# An antibody Fv against archaeal prefoldin subunit beta

The starting design is an antibody Fv, a heavy and a light variable domain, with no reliably defined position on its target, archaeal prefoldin subunit beta. All structures and binding outcomes here are computed, and none has been measured.

Target sequence: MATMDKRQQFSGMVQEHQAITQQIAALQGQLSELEATVDYVKSQPEDRAIYRNAGAVLVEVDDRASLQNDLKSTIERVSLALERYVTRENEIKSAYETLAKELEGSK

Starting design: VH: QVQLQQSGAELVKPGASVKLSCKASGYFFTEYYMHWVKQRPGQGLEWIGEIYAGDGDTNYNQIFEGKATLTVDKSSTTAYLQLSSLTSEDSAVYYCARRDPHTNPMDYWGQGTSVTVSS VL: DIVMTQSPSSLTVTAGEKVTMTCKSSQSLEGEWRRRRRRTWYQQIPGQPPKLLIYWAKLRQSGVPDRFTGSGSGTDFTLTISSVQAEDLAVYYCQNASNGGYTFGVGTKLELK

A model of the two together, with the target as the first chain:
Amino acid sequence: MATMDKRQQFSGMVQEHQAITQQIAALQGQLSELEATVDYVKSQPEDRAIYRNAGAVLVEVDDRASLQNDLKSTIERVSLALERYVTRENEIKSAYETLAKELEGSK
Amino acid sequence: QVQLQQSGAELVKPGASVKLSCKASGYFFTEYYMHWVKQRPGQGLEWIGEIYAGDGDTNYNQIFEGKATLTVDKSSTTAYLQLSSLTSEDSAVYYCARRDPHTNPMDYWGQGTSVTVSS
Amino acid sequence: DIVMTQSPSSLTVTAGEKVTMTCKSSQSLEGEWRRRRRRTWYQQIPGQPPKLLIYWAKLRQSGVPDRFTGSGSGTDFTLTISSVQAEDLAVYYCQNASNGGYTFGVGTKLELK
Repeated sequence: MATMDKRQQFSGMVQEHQAITQQIAALQGQLSELEATVDYVKSQPEDRAIYRNAGAVLVEVDDRASLQNDLKSTIERVSLALERYVTRENEIKSAYETLAKELEGSK
Repeated sequence: QVQLQQSGAELVKPGASVKLSCKASGYFFTEYYMHWVKQRPGQGLEWIGEIYAGDGDTNYNQIFEGKATLTVDKSSTTAYLQLSSLTSEDSAVYYCARRDPHTNPMDYWGQGTSVTVSS
Repeated sequence: DIVMTQSPSSLTVTAGEKVTMTCKSSQSLEGEWRRRRRRTWYQQIPGQPPKLLIYWAKLRQSGVPDRFTGSGSGTDFTLTISSVQAEDLAVYYCQNASNGGYTFGVGTKLELK
């Protein structure tokens, strides 16, 4: 009886952990792309035209400093979200130990 | 509770080989890397290499290529470090440590295995 | 290759003091966020295995007290203990992960007077 409830709880933790690790990987990939974009912009000659997406059109960037600030702001926002997922992932790892001990004792 | 239980101390002669074990429990063994780290008496930490428990893929510190061989046994959830052609320079404590591939730190460590090479 | 310089090699302090130790990597061409993800601190109490304290430059591992703070920018990253306690007597190792490898600093030994 108690063993059945805890096995359902453990299964739920496994599912949550998998969802969190998938989200961590996605956010890490997004950060990698954003940082690469910052590097590409930095590497362009000062007189080279740079374009950004604005919905259905490309718009020439008239101020690279503004673009870099927007990219850095996005990187910081995504970084904060990623840190929350990593903290949650660590919490779930700790809960595995507690619940696995209880299930081991009940067989 | 994550636990890494390492094999007992080894007293060995120069030129021999030794195989150290690290038994993992309390987590999904095949989803993590296992690292090995050397610490000579009174000295710091030196990375030997890593192995992914899921597929056995290895990556070694260049100075340990030819000296160290990492393997895993999924059925017993055990990682192994084999050291060959032992010399006094190999006398050290050897640690296993788990690494989460998503967050990247070595978050749990075994208790260490002391290897003493003496003539 | 990345060269890690950890300083100081030892500290002798009174309980309650604030301490700071630093690791410096030789160079990185990567963005600041990628550098943060590669920066780790370990504590090794005498006679025990290393224990994870701080990862991603500033995130505390579960169970690590708030007095431990990681920070850094550029090639430097630091570990600060805001009020040293008796149980903090240990050697502290920084670590950097790079291009398929892991490099530890030489360690900072913390002693109490």

Residues are numbered sequentially along each chain, without antibody numbering conventions. Each mutant is compared with the parent sequence, the best design up to that point.

## The light chain and CDR-H3

Light Y55R replaces an aromatic framework residue with a positive one. With the pose uncertain, the tyrosine has no assignable partner. The predicted effect on binding is a wash. The mutant's pose is also uncertain, and the parent sequence stays.

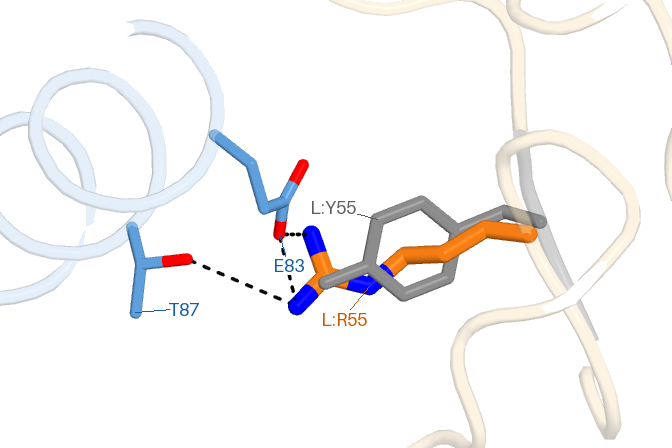
Light Y55R near target E83 and T87, with the old binder laid onto the new pose, the old side chain gray, the new one orange and target residues blue. Here and below, any dashes link polar atoms that lie close in one sampled model; some don't hold up in repeat predictions, and the text doesn't count them.

Heavy D100T + light G31R removes an acid from CDR-H3 and adds a base to CDR-L1, at positions with no known contacts. If we introduce the pair, predicted binding holds steady. The extra positive charge brings no defined pose, and neither change is kept.

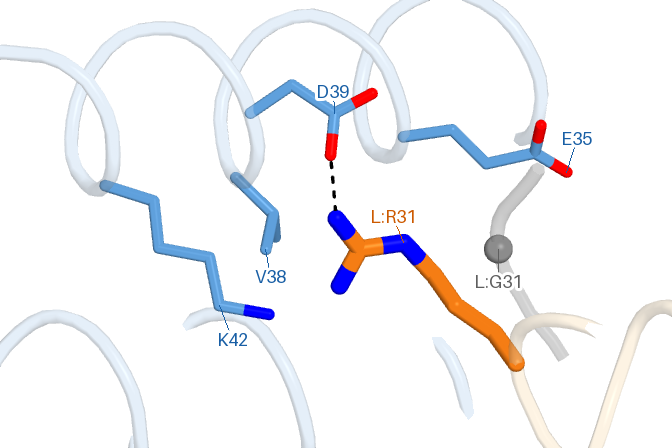
Light G31R with target E35, V38, D39 and K42.

Light L59D swaps a CDR-L2 leucine, also without a known partner, for an acid. With it in place, the binder is predicted to underperform the parent sequence. The pose remains unresolved, so contacts cannot explain the loss. The leucine stays.

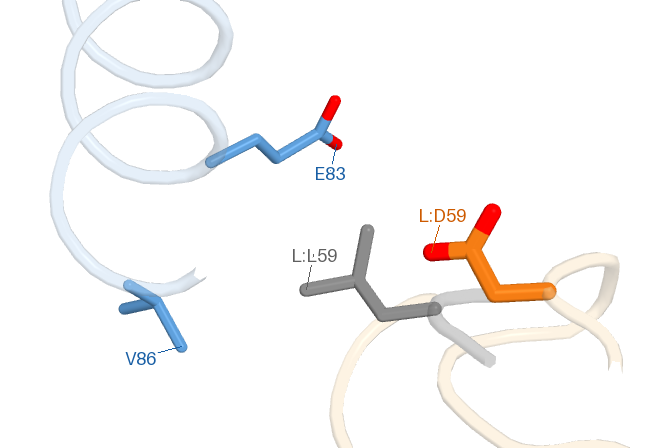
Light L59D with target E83 and V86.

## The heavy-chain loops

Heavy R98K exchanges one base for another in CDR-H3, where the arginine's contacts are undefined. Think of it as neutral for predicted binding. Conserving the charge may be why little changes, but there is still no dependable pose. The change is not carried forward.

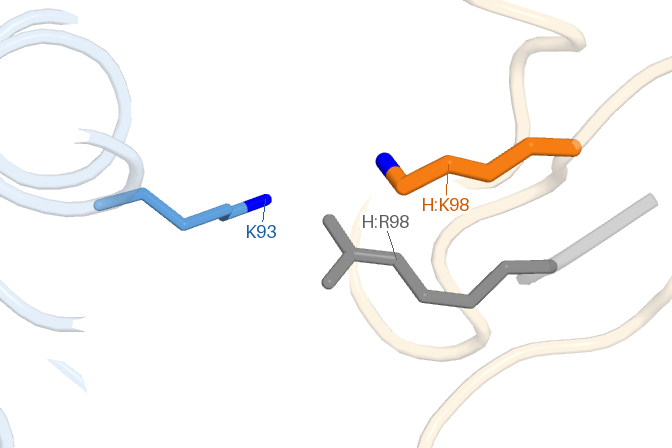
Heavy R98K with target K93.

Heavy D107E lengthens a CDR-H3 acid by one methylene group. The aspartate has no assignable contact. When binding is modelled, the result is a gain over the parent sequence. A defined pose emerges, with heavy E107 forming a salt bridge to target K93. The extra reach probably lets the carboxylate meet the lysine. This mutant becomes the parent sequence.

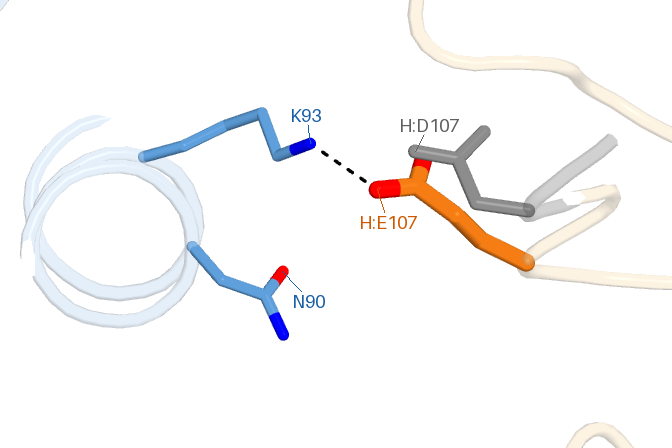
Heavy D107E with target N90 and K93.

Heavy H102S shortens a CDR-H3 residue whose ring rests against target T21. Following this change, the binder is expected to hold the target less tightly. The serine makes a backbone hydrogen bond to target Q28, which apparently does not repay the lost packing. The change is discarded.

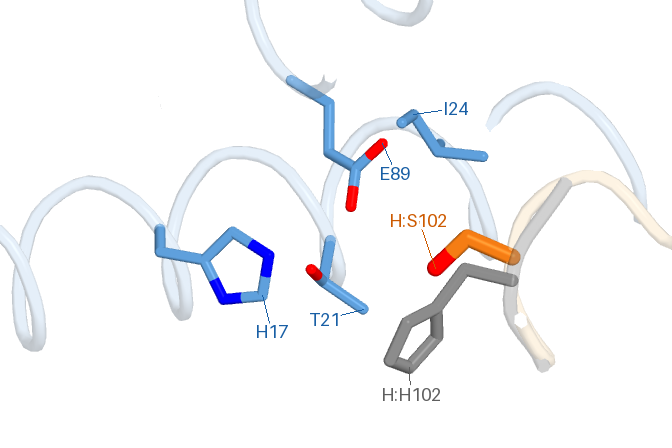
Heavy H102S with target H17, T21, I24 and E89.

Heavy Y27F + F28R alters adjacent aromatics in CDR-H1. Heavy Y27 lies against target E97, and heavy F28 against target F10 and Y96. The prediction is an impairment. The binder adopts a different pose, in which neither new residue keeps a lasting contact. Lost aromatic packing is a plausible cause, though the changes cannot be judged separately. Both are dropped.

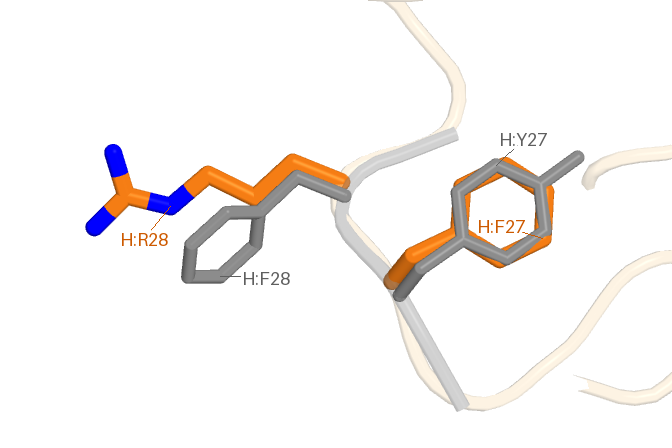
Heavy Y27F + F28R, with the old binder laid onto the new pose and no target residue close enough to draw.

Heavy H102K + light S62A replaces the histidine resting on target T21 and a CDR-L2 serine that only grazes target N90. If we introduce both, the models show much tighter binding. Heavy K102 packs against target E89, forms a salt bridge with it, and makes a backbone hydrogen bond to target Q28. Light A62 makes a backbone hydrogen bond to target N90.

Elsewhere, heavy Q1 gains a backbone hydrogen bond to target T98, while light W33 and R34 settle against target S79 and E35, respectively. Heavy Y32 loses its packing on target K93, and light R34 its hydrogen bond to target S32. Since serine at heavy 102 also bonds to target Q28, lysine's length and charge seem the likelier advantage there, although neither change is tested alone. Both enter the parent sequence.

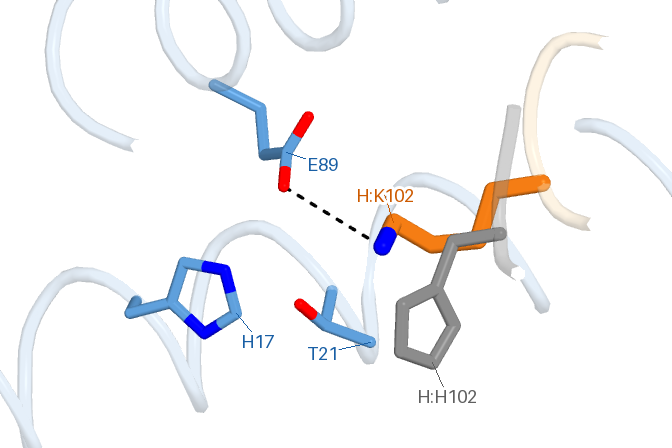
Heavy H102K with target H17, T21 and E89.

Heavy E107W puts a bulky aromatic in place of the acid paired with target K93. With it in place, the binder is predicted to fall far below the parent sequence. The tryptophan lies against target N90, and light Y55 gains a hydrogen bond to that residue, but the salt bridge is gone. So are the hydrogen bonds from heavy Q1 to target T98 and heavy Y32 to target E97, along with heavy F28's packing on target A100. Taken with the aspartate result, this suggests that the position needs both negative charge and reach. Glutamate stays.

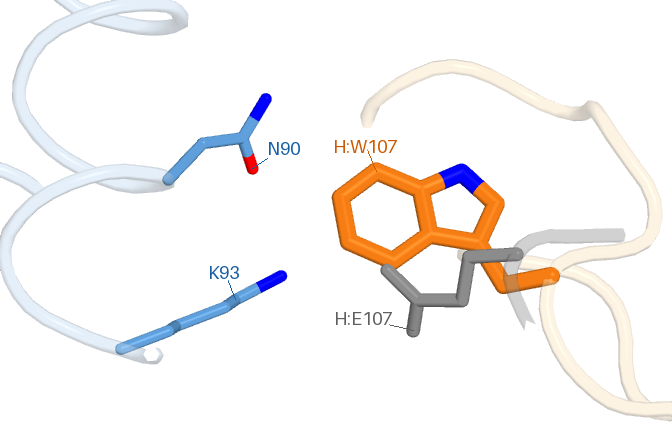
Heavy E107W with target N90 and K93.

## CDR-L1 and the surrounding loops

Light E30D shortens a CDR-L1 acid that has no stable contact with the target. Think of it as a predicted upgrade to binding. Light D30 forms salt bridges with target K42 and K72. Light R37 gains one with target E35, while light W33 stops packing against that glutamate. The shorter, less flexible side chain may hold its charge in a better position between the lysines. The change joins the parent sequence.

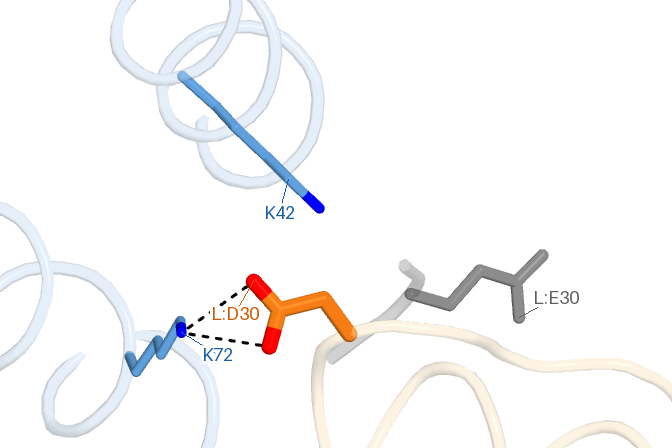
Light E30D with target K42 and K72, the old binder laid onto the new pose.

Heavy D57N + light A57V neutralizes a CDR-H2 acid and enlarges a CDR-L2 alanine. Neither original residue touches the target consistently. The computed result is a loss relative to the parent sequence. The replacements make no lasting contact either, yet light D30 loses its salt bridges to target K42 and K72, and light R36 its hydrogen bond to target S79. The effect appears indirect, and the pair is rejected.

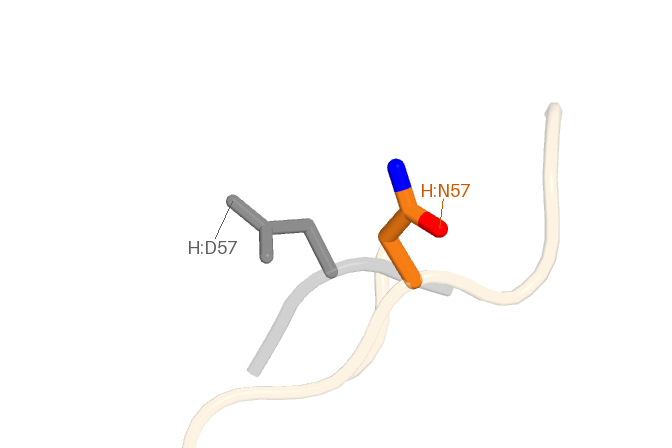
Heavy D57N, with no target residue close enough to draw.

Heavy E31D + light N99K changes residues in CDR-H1 and CDR-L3 that lack steady target partners. Following these changes, the binder is expected to bind less tightly. Neither new residue engages the target, and light D30 loses its bridge to target K72. The contacts do not reveal which change is responsible, and neither is kept.

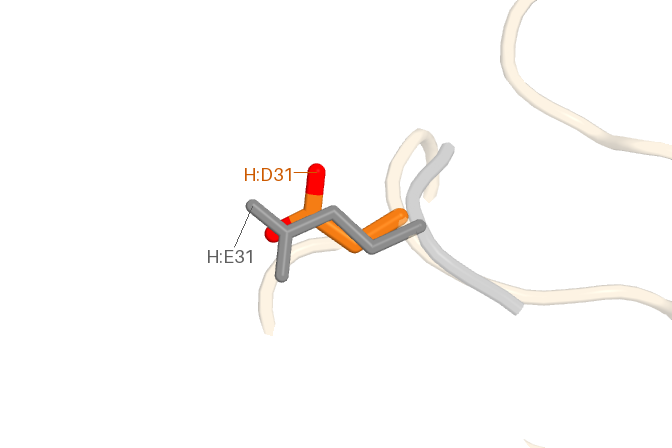
Heavy E31D, with no target residue near enough to show.

## CDR-L2 and the neighboring loops

Heavy T30I + light K58S replaces a CDR-H1 threonine with no regular contact and a CDR-L2 lysine that forms a salt bridge with target E83. The prediction is a severe impairment. Neither replacement holds on to the target. Heavy F28 gains packing on target Y96, and light W33 gains target E76 but leaves L31. Light D30 parts from target K42 and K72. Removing the charge that faces target E83 is the likeliest cause, though it is not isolated. The parent sequence stands.

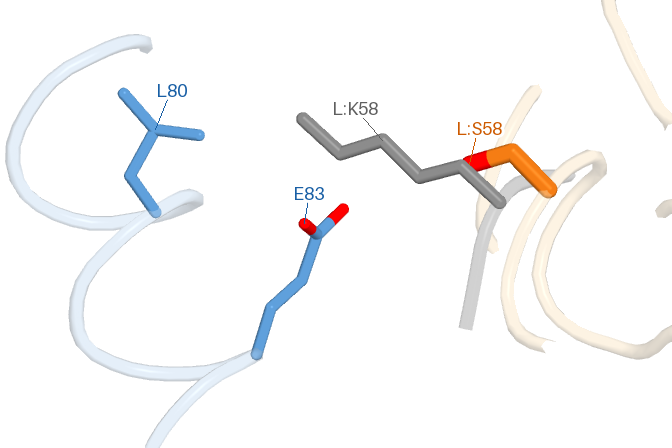
Light K58S with target L80 and E83.

Light A57V, now alone, enlarges the alanine that makes no steady target contact. If we introduce it, predicted binding loosens. Valine finds no partner, and light D30 again loses target K72. The branched side chain may disturb loop packing between light W56 and K58. This change could account for the earlier loss with heavy D57N, whose own effect remains unknown. Alanine stays.

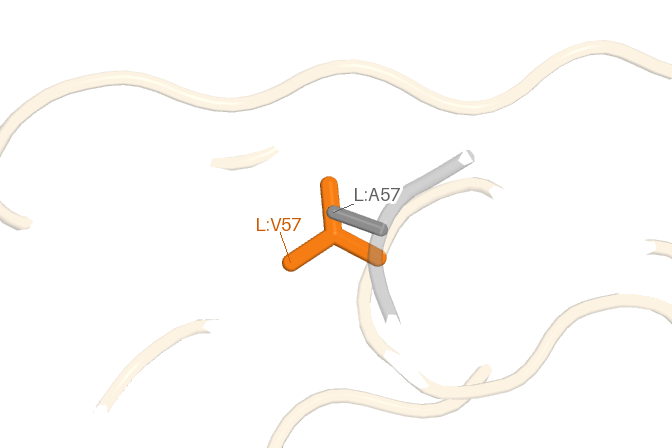
Light A57V, with no target residue close enough to draw.

Light A97S adds a hydroxyl to a CDR-L3 residue with no lasting target contact. With it in place, the binder is predicted to match the parent sequence. The serine also stays clear of the target, which probably explains the tolerance. It is not adopted.

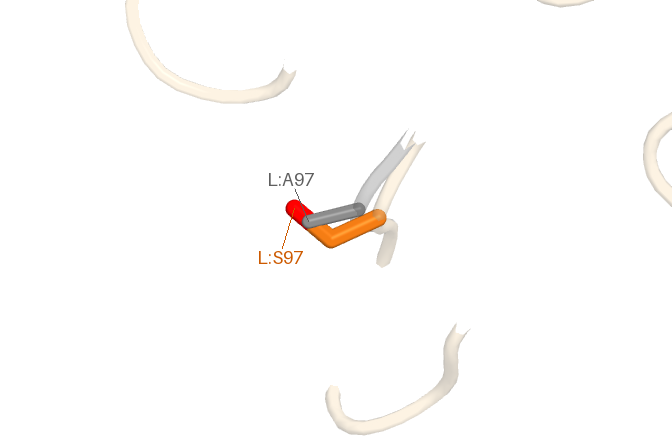
Light A97S, with no target residue near enough to show.

## The interface as a whole

The best design carries heavy H102K + D107E and light E30D + S62A. It is predicted to bind far better than the start, in a confidently modelled pose on the target's helices.

Final design: VH: QVQLQQSGAELVKPGASVKLSCKASGYFFTEYYMHWVKQRPGQGLEWIGEIYAGDGDTNYNQIFEGKATLTVDKSSTTAYLQLSSLTSEDSAVYYCARRDPKTNPMEYWGQGTSVTVSS VL: DIVMTQSPSSLTVTAGEKVTMTCKSSQSLDGEWRRRRRRTWYQQIPGQPPKLLIYWAKLRQAGVPDRFTGSGSGTDFTLTISSVQAEDLAVYYCQNASNGGYTFGVGTKLELK

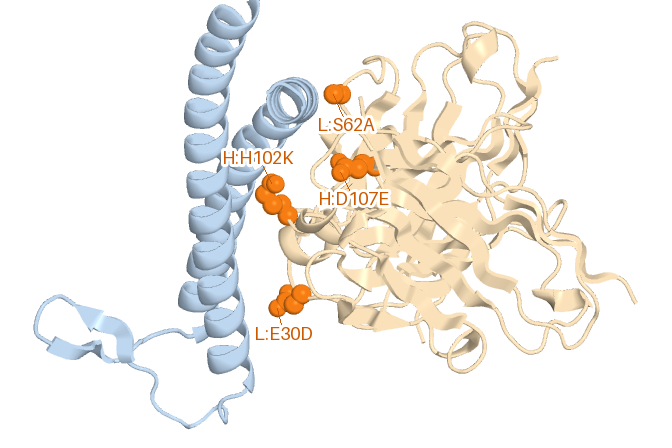
The whole final complex, with the target pale blue, the binder pale orange and side chains that differ from the start as orange spheres.

The predictions favor charges matched to the target in both sign and reach: a long acid at heavy 107 for target K93, a short acid at light 30 for target K42 and K72, and lysines at heavy 102 and light 58 for target E89 and E83. Light R34, R36 and R37 serve target D39, E76, E83 and E35. Heavy R98 and D100 pair with target E97 and K93, although each also sits near a like charge.

The modelled packing relies on large, mostly aromatic side chains. Light W33 covers target L31, I75, S79 and L82, light Y55 and W56 meet target V86, and heavy F28 lies on target A100 and K101. Hydrogen bonds join heavy Y32 to target E97, and light Q61 and A62 to target N90.

The predictions argue against tryptophan at heavy 107, serine at heavy 102 and valine at light 57. They also disfavor an acid at light 59, where leucine ends up against the acidic target E83. Paired changes suggest caution about removing light K58 or the CDR-H1 aromatics, and even residues clear of the target deserve care, since changing them can unsettle distant salt bridges.